A binder for the ferrous iron transporter FeoA-like domain-containing protein faces a chemically mixed site. The surface is built largely from β-strands, where greasy side chains lie among polar groups and exposed backbone. Covering the greasy parts is favorable, but any polar group buried along the way needs a partner to replace the water it loses.

Target sequence: MEARLTELEPGVVAKITRVEGGHGFQRRLRTRGLREGRSVSLVTRQPGGPIVVRIGGTQFSIGRGVARKVIVEV

Starting nanobody sequence: EVQLLESGGGEVQPGGSLRLSCAASGFEFEDEVGSWYRQAPGKQREWVSIIDPNGIEFYAESVKGRFTISRDNAKNTLYLQMSSLRAEDTAVYYCARRQWEADNDAFHLIRRYWGQGTLVTVKP

This is the structural model for those sequences.
């Protein structure tokens, strides 16, 4: 089942299948570890703010507009 | 044992400045986001600011331009520099940590940790 990263429930582990957006945008996200094949889990959402995810033992804060462009398989 | 110890609160005049600190221990601080929350009397605790390991910062709208979050990974310390303080900033300020109680399965149980809080009072 595919979903946008913003649609995960806290604690759910999913795999990144693709990142939407232009070439430079995708490269910047990939250098943070947001790339195809990586497992990601949602840690929390801030009301009116970013989401926090975990990839490879490291937590990242991501704006919701950016996070919507990350597609995952649950 | 996970510990979060806030300090730096006190009384200030309107327009004043304070720097809050949060000493963290018992976990891999450098791999986690650091966050500040606050709770005013009679109100729900609200998110203030967050900084991730790469230094990416986010702020609640009510504090943008006045507060600056930072971190020192060598000292396992999170900071909140507050300036242009207003009466509505009066609250107990908390640093917070959320960690999963993960194994490697499809679900991680999220556990929240709070410090004791440090009181900031902006006087008339």
């Amino acid at each position: 089942m595919e979903a946008r990263l913003t649609e995960l429930e806290p604690g759910v582990v999913a795999k990144i299948t693709r990142v939407e957006g232009g070439h430079g945008f995708q490269r910047r996200l990939r250098t943070r570890g947001l790339r195809e094949g990586r497992s990601v889990s949602l840690v929390t959402r801030q009301p009116g703010g970013p989401i926090v995810v975990r990839i490879g033992g490291t937590q990242f804060s991501i704006g919701r507009g950016v996070a919507r462009k990350v597609i995952v398989e649950v | 044992e996970v510990q979060l110890l806030e300090s730096g609160g006190g009384e200030v005049q309107p327009g004043g400045s304070l720097r809050l600190s949060c000493a963290a221990s018992g976990f891999e601080f450098e791999d986690e986001v650091g966050s500040w929350y606050r709770q005013a009397p009679g109100k729900q605790r609200e998110w203030v600011s967050i900084i991730d390991p790469n230094g990416i910062e986010f702020y609640a709208e009510s504090v943008k331009g006045r507060f600056t979050i930072s971190r020192d990974n060598a000292k396992n310390t999170l900071y909140l520099q507050m300036s242009s303080l207003r009466a509505e900033d009066t609250a107990v300020y908390y640093c917070a940590r959320r960690q999963w109680e993960a194994d490697n399965d499809a679900f991680h149980l999220i556990r929240r940790y709070w410090g004791q809080g440090t009181l900031v009072t902006v006087k008339p």

All structures and binding effects here are computed, not measured, and may be mistaken. Each mutant carries one replacement in the binder and is compared with the template, meaning the best design so far. Numbering runs sequentially along each chain and follows no antibody scheme.

Q: What does D52L, in the binder's CDR2, do?

A: It is predicted to destabilize the complex severely. D52 lies against target F60 and hydrogen-bonds to both the backbone and side chain of target S61. Leucine's bulkier, nonpolar side chain can form neither bond. That may explain the result, though the mutant cannot be placed reliably on the target.

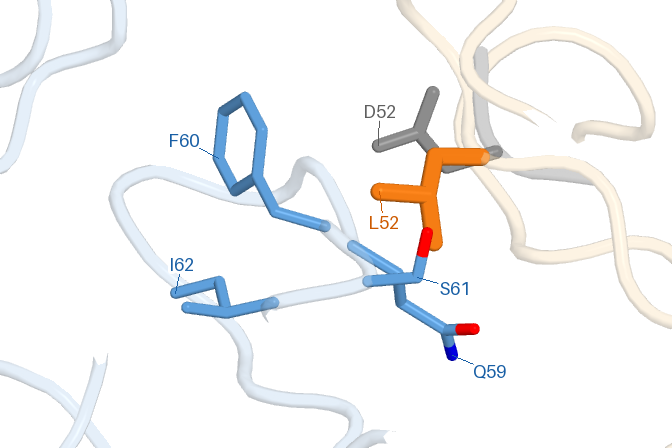
D52L laid onto the template's pose, with the old side chain gray, the new one orange, and target Q59, F60, S61 and I62 blue. In every panel, a dashed line is a polar contact in that particular model; the text follows the consensus of the predictions, so the two can differ.

Q: How does F58R, also in CDR2, fare?

A: This mutant greatly underperforms in silico. The F58 ring covers target P50, S61, I62 and G63, a largely nonpolar patch that probably suits a flexible, charged arginine poorly. Where the arginine would sit remains uncertain.

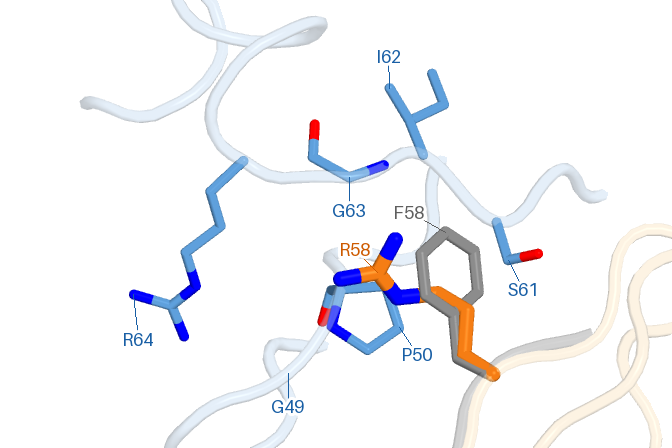
F58R overlaid on the template's pose, near target P50, S61, I62, G63 and R64.

Q: What follows from R98F in CDR3?

A: R98F is predicted to stabilize the complex greatly, and this mutant becomes the template. R98 touches target T44 and makes a backbone hydrogen bond with target Q59. F98 keeps both and also reaches target V43, which binder W100 no longer touches. An uncharged ring plausibly suits this valine and threonine surface better than arginine does.

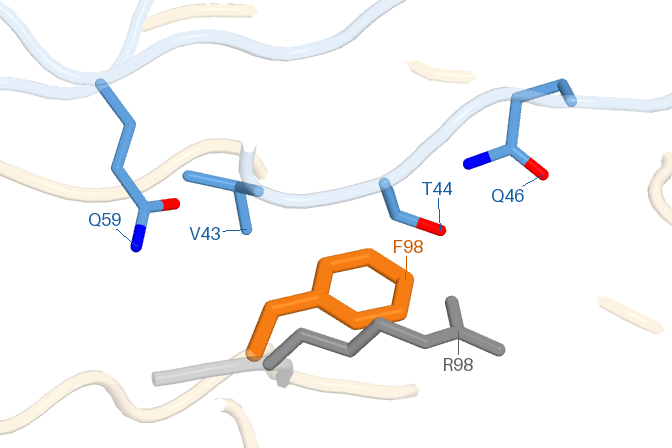
R98F beside target V43, T44, Q46 and Q59.

Q: What is the effect of P53L in CDR2?

A: It falls far behind the template in silico. P53 rests against target T58, whereas the leucine mutant has no dependable binding arrangement. Proline restricts its own backbone, so it may hold the loop in shape as well as fill a small space.

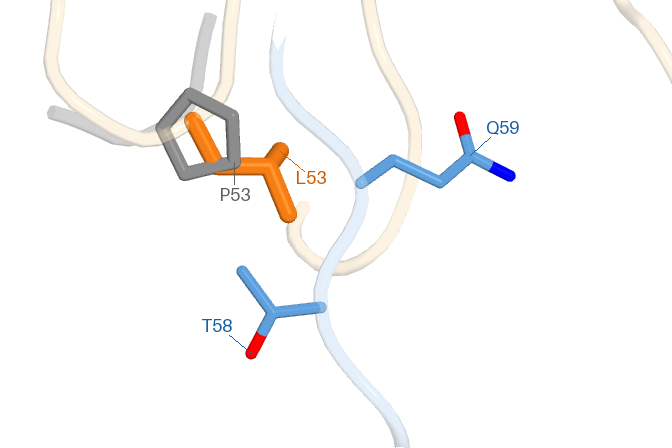
P53L with target T58 and Q59.

Q: Does A106R in CDR3 change the predicted binding?

A: Hardly at all, and the template stays. Alanine and arginine make the same main-chain hydrogen bond with target V13, which needs no particular side chain. Binder I110 loses touch with target G11 at no evident cost.

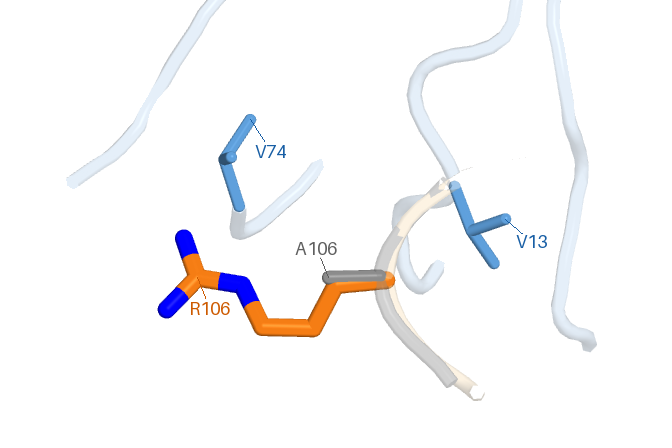
A106R near target V13 and V74.

Q: How does E32D, which shortens a CDR1 side chain, perform?

A: It underperforms in silico. Both acids lie against target Q59, and the mutant even gains a salt bridge between binder D52 and target R32. These contacts do not explain the decline.

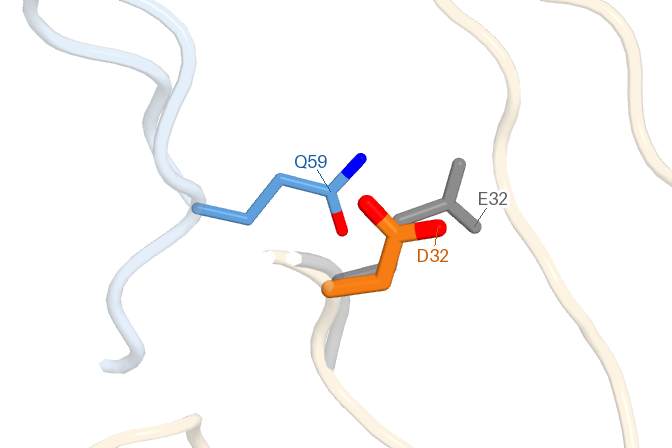
E32D beside target Q59.

Q: What happens with F107L in CDR3?

A: Predicted stability is about the same, so F107 remains. Leucine touches target G11 and V12 just as phenylalanine does, suggesting that this contact does not require an aromatic ring.

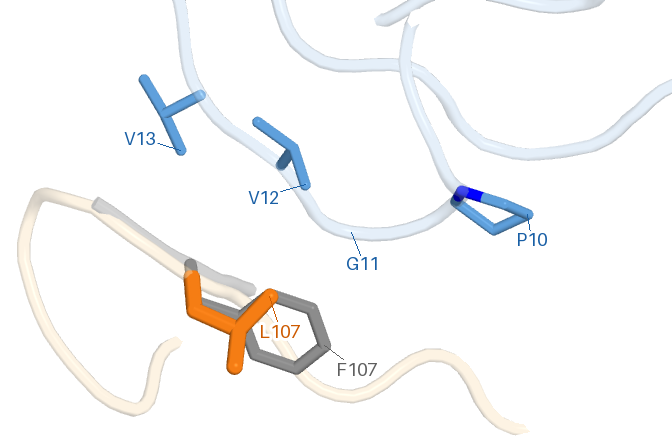
F107L with target P10, G11, V12 and V13.

Q: What does V33W do in CDR1?

A: A large destabilization of the complex is predicted. V33 nestles against target V52 and Q59 and has a backbone hydrogen bond with the latter. The mutant's placement is unreliable, but a reasonable inference is that tryptophan is too big for a spot where the chains approach so closely.

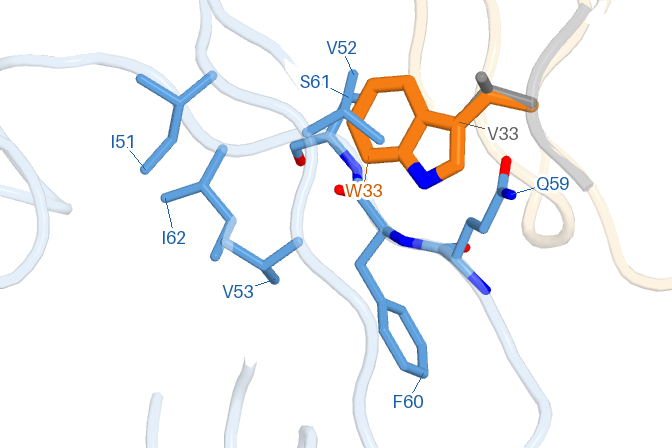
V33W superimposed on the template's pose, among target residues including V52, Q59 and F60.

Q: How does the CDR3 replacement A106W compare with the template?

A: The two are roughly level in silico, and alanine stays. The main-chain hydrogen bond to target V13 persists, although binder D52 loses its bond to the side chain of target S61. With alanine, arginine and tryptophan all tolerated, position 106 appears to contribute mainly through its backbone.

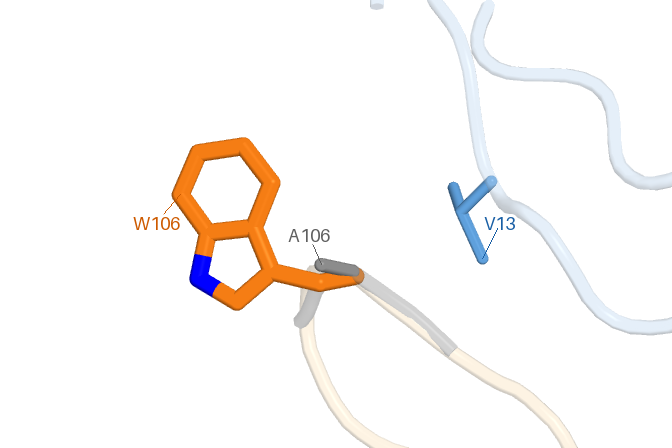
A106W next to target V13.

Q: What comes of W100L in CDR3?

A: The mutant outperforms the template in silico and takes its place, carrying R98F+W100L forward. W100 leans on target R54, while L100 only grazes it. A reduced contact does not itself explain the gain, though the bulky ring may have been awkward to accommodate.

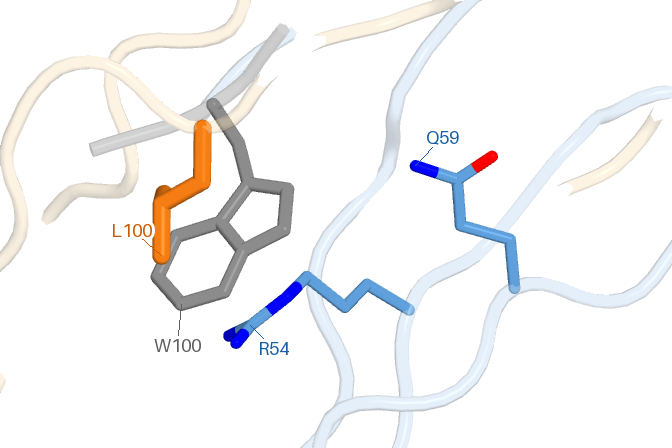
W100L with target R54 and Q59.

Q: How does the complex respond to F58L in CDR2?

A: It is predicted to be strongly destabilized. Leucine still meets target P50 and S61 but no longer reaches target I62 and G63. Binder I50 also takes over from binder D52 in nestling against target S61. Together with F58R, this suggests that the patch needs the breadth of a flat ring as well as nonpolar character.

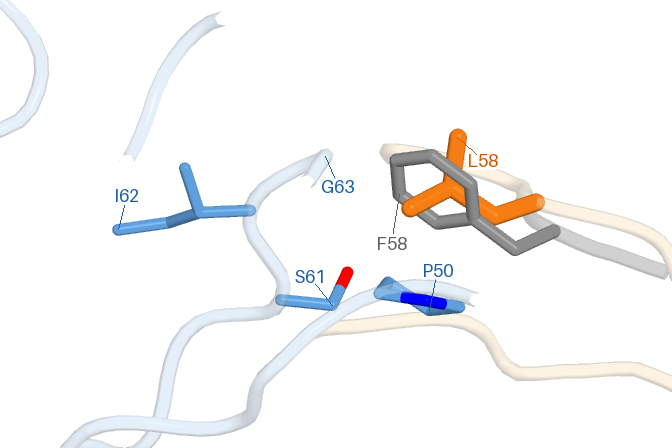
F58L beside target P50, S61, I62 and G63.

Q: What is the outcome of H108T in CDR3?

A: The replacement is predicted to destabilize the complex. H108 touches target V13 and S41, hydrogen-bonds to that serine, and pairs its backbone with that of target G11. Threonine keeps only the backbone bond, perhaps because its short, branched side chain cannot reach the serine.

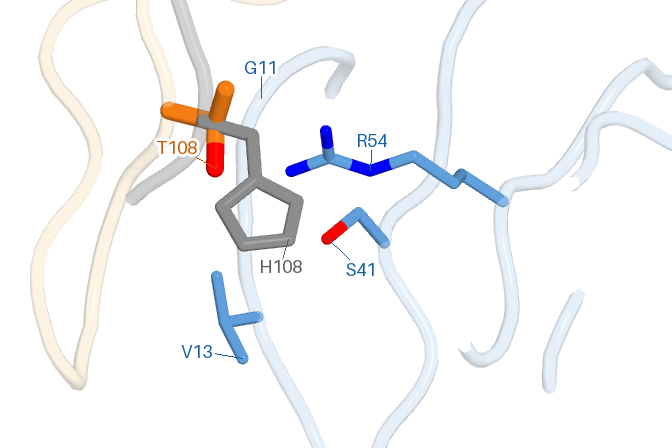
H108T with target G11, V13, S41 and R54.

Q: Where does D52Q, in CDR2, stand against the template?

A: It underperforms by a wide margin in silico. Glutamine preserves the contacts with target F60 and S61 and the bond to the S61 backbone, but loses the bond to that serine's side chain. A106W loses the same bond without penalty, so other changes probably matter: binder P53 parts from target T58, and binder F58 from target G63. The longer side chain may displace the loop.

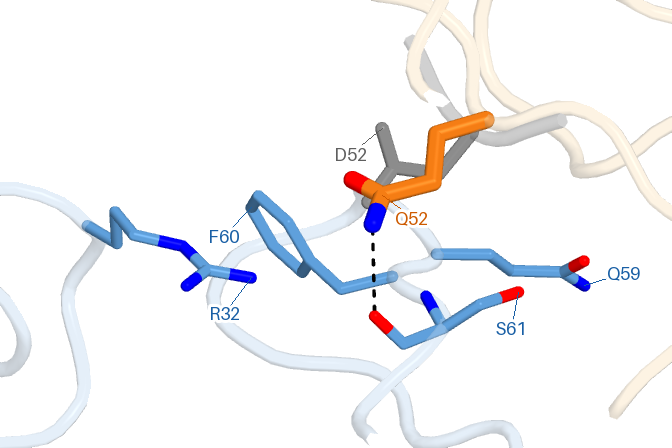
D52Q near target R32, Q59, F60 and S61.

Q: What about D52E, which keeps the negative charge?

A: This replacement is also predicted to destabilize the complex greatly. No trustworthy arrangement emerges to show whether aspartate's contacts with target F60 and S61 survive. Glutamate is just one methylene longer, so charge alone seems insufficient and length appears important.

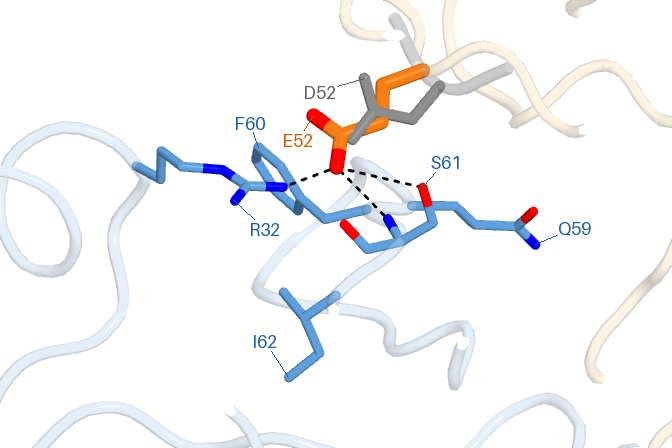
D52E with target R32, Q59, F60, S61 and I62.

Q: How does D52Y, with its ring and hydroxyl group, fare?

A: In silico, it underperforms heavily, and its position on the target is unresolved. Tyrosine can form hydrogen bonds, but its hydroxyl lies much farther out than the aspartate oxygens that serve target S61. Leucine, glutamine, glutamate and tyrosine are all larger than aspartate, which points to a tight space.

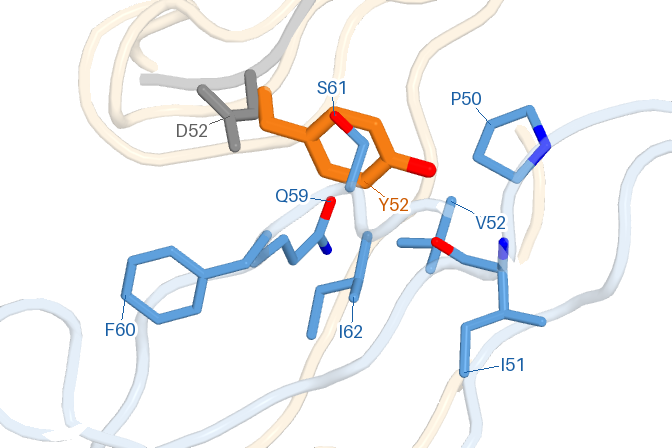
D52Y laid onto the template's pose, near target residues including P50, V52, F60 and S61.

Q: What does I56D bring to CDR2?

A: It brings a large predicted destabilization. I56 only brushes target R32 and S61, whereas aspartate forms a salt bridge with that arginine, and binder I110 gains a contact with target P10. However, binder F58 loses target I62 and G63, as in F58L, and binder D52 loses its bond to the target S61 side chain. The new charge pair may draw CDR2 away from more valuable contacts.

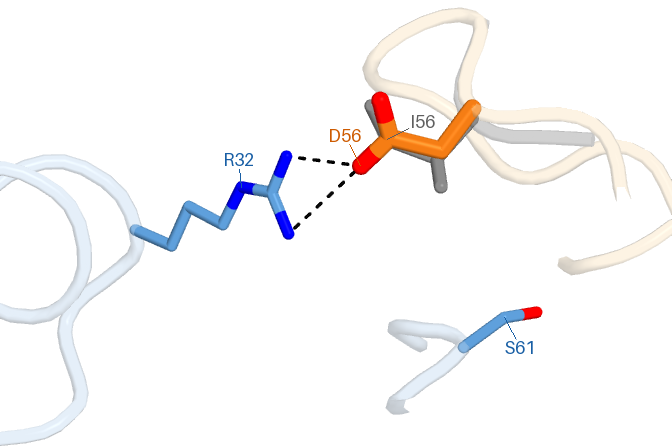
I56D beside target R32 and S61.

Q: How does H108N in CDR3 perform?

A: It about matches the template in silico, and histidine is retained. Asparagine gives up the ring's close fit against target V13 and S41, yet keeps the hydrogen bonds to target S41 and the G11 backbone. The contrast with threonine suggests that bonding to the serine is this side chain's main contribution.

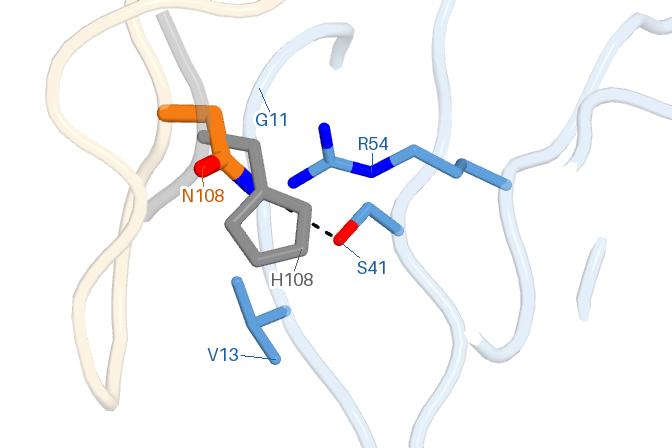
H108N with target G11, V13, S41 and R54.

Q: What does E32D in CDR1 do once the template carries R98F+W100L?

A: Here it is predicted to destabilize the complex severely, a larger setback than before. E32 still lies against target Q59 in the template, but this mutant cannot be positioned with confidence. Both comparisons favor the longer acid, for reasons the contacts leave unclear.

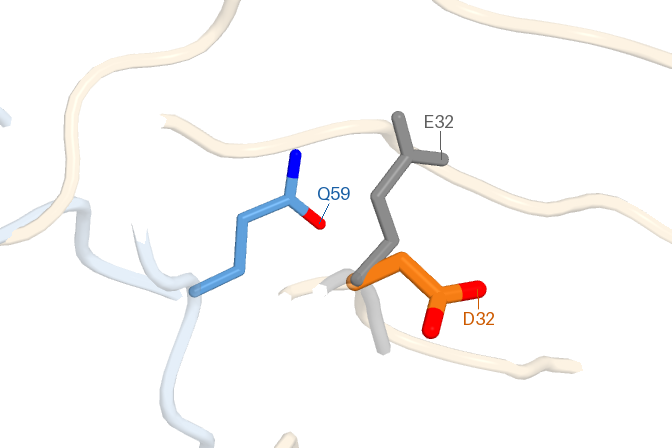
E32D overlaid on the template's pose, beside target Q59.

The best design overall is R98F+W100L. It far outperforms the starting nanobody in silico, and its interface is predicted with moderate confidence.

Final sequence: EVQLLESGGGEVQPGGSLRLSCAASGFEFEDEVGSWYRQAPGKQREWVSIIDPNGIEFYAESVKGRFTISRDNAKNTLYLQMSSLRAEDTAVYYCARFQLEADNDAFHLIRRYWGQGTLVTVKP

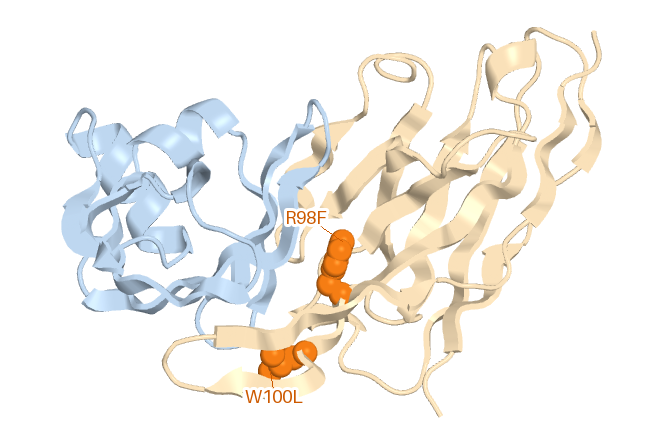
The whole final complex, with the target pale blue, the binder pale orange, and the R98F and W100L side chains as orange spheres.

The predictions favor a binder that fits closely along the target stretch from T58 to G63. In CDR1, that means backbone hydrogen bonds linking D31 and V33 to target Q59, a compact side chain at 33, and glutamate over aspartate at 32. In CDR2, it means a short, hydrogen-bonding aspartate at 52, proline at 53, isoleucine over aspartate at 56, and a broad aromatic ring at 58. Binder framework residues Y37 and W47 also meet the target around Q46, although no mutant tests them.

In CDR3, the predictions favor phenylalanine at 98 against target V43 and T44, leucine over tryptophan at 100, and a side chain at 108 that can hydrogen-bond to target S41, such as histidine or asparagine. Binder position 106 accepts very different side chains, and 107 takes leucine as readily as phenylalanine. The changes to avoid, by these predictions, are extra bulk at binder positions 33 and 52, loss of the ring at 58, and a salt bridge to target R32 that comes at the expense of the CDR2 fit.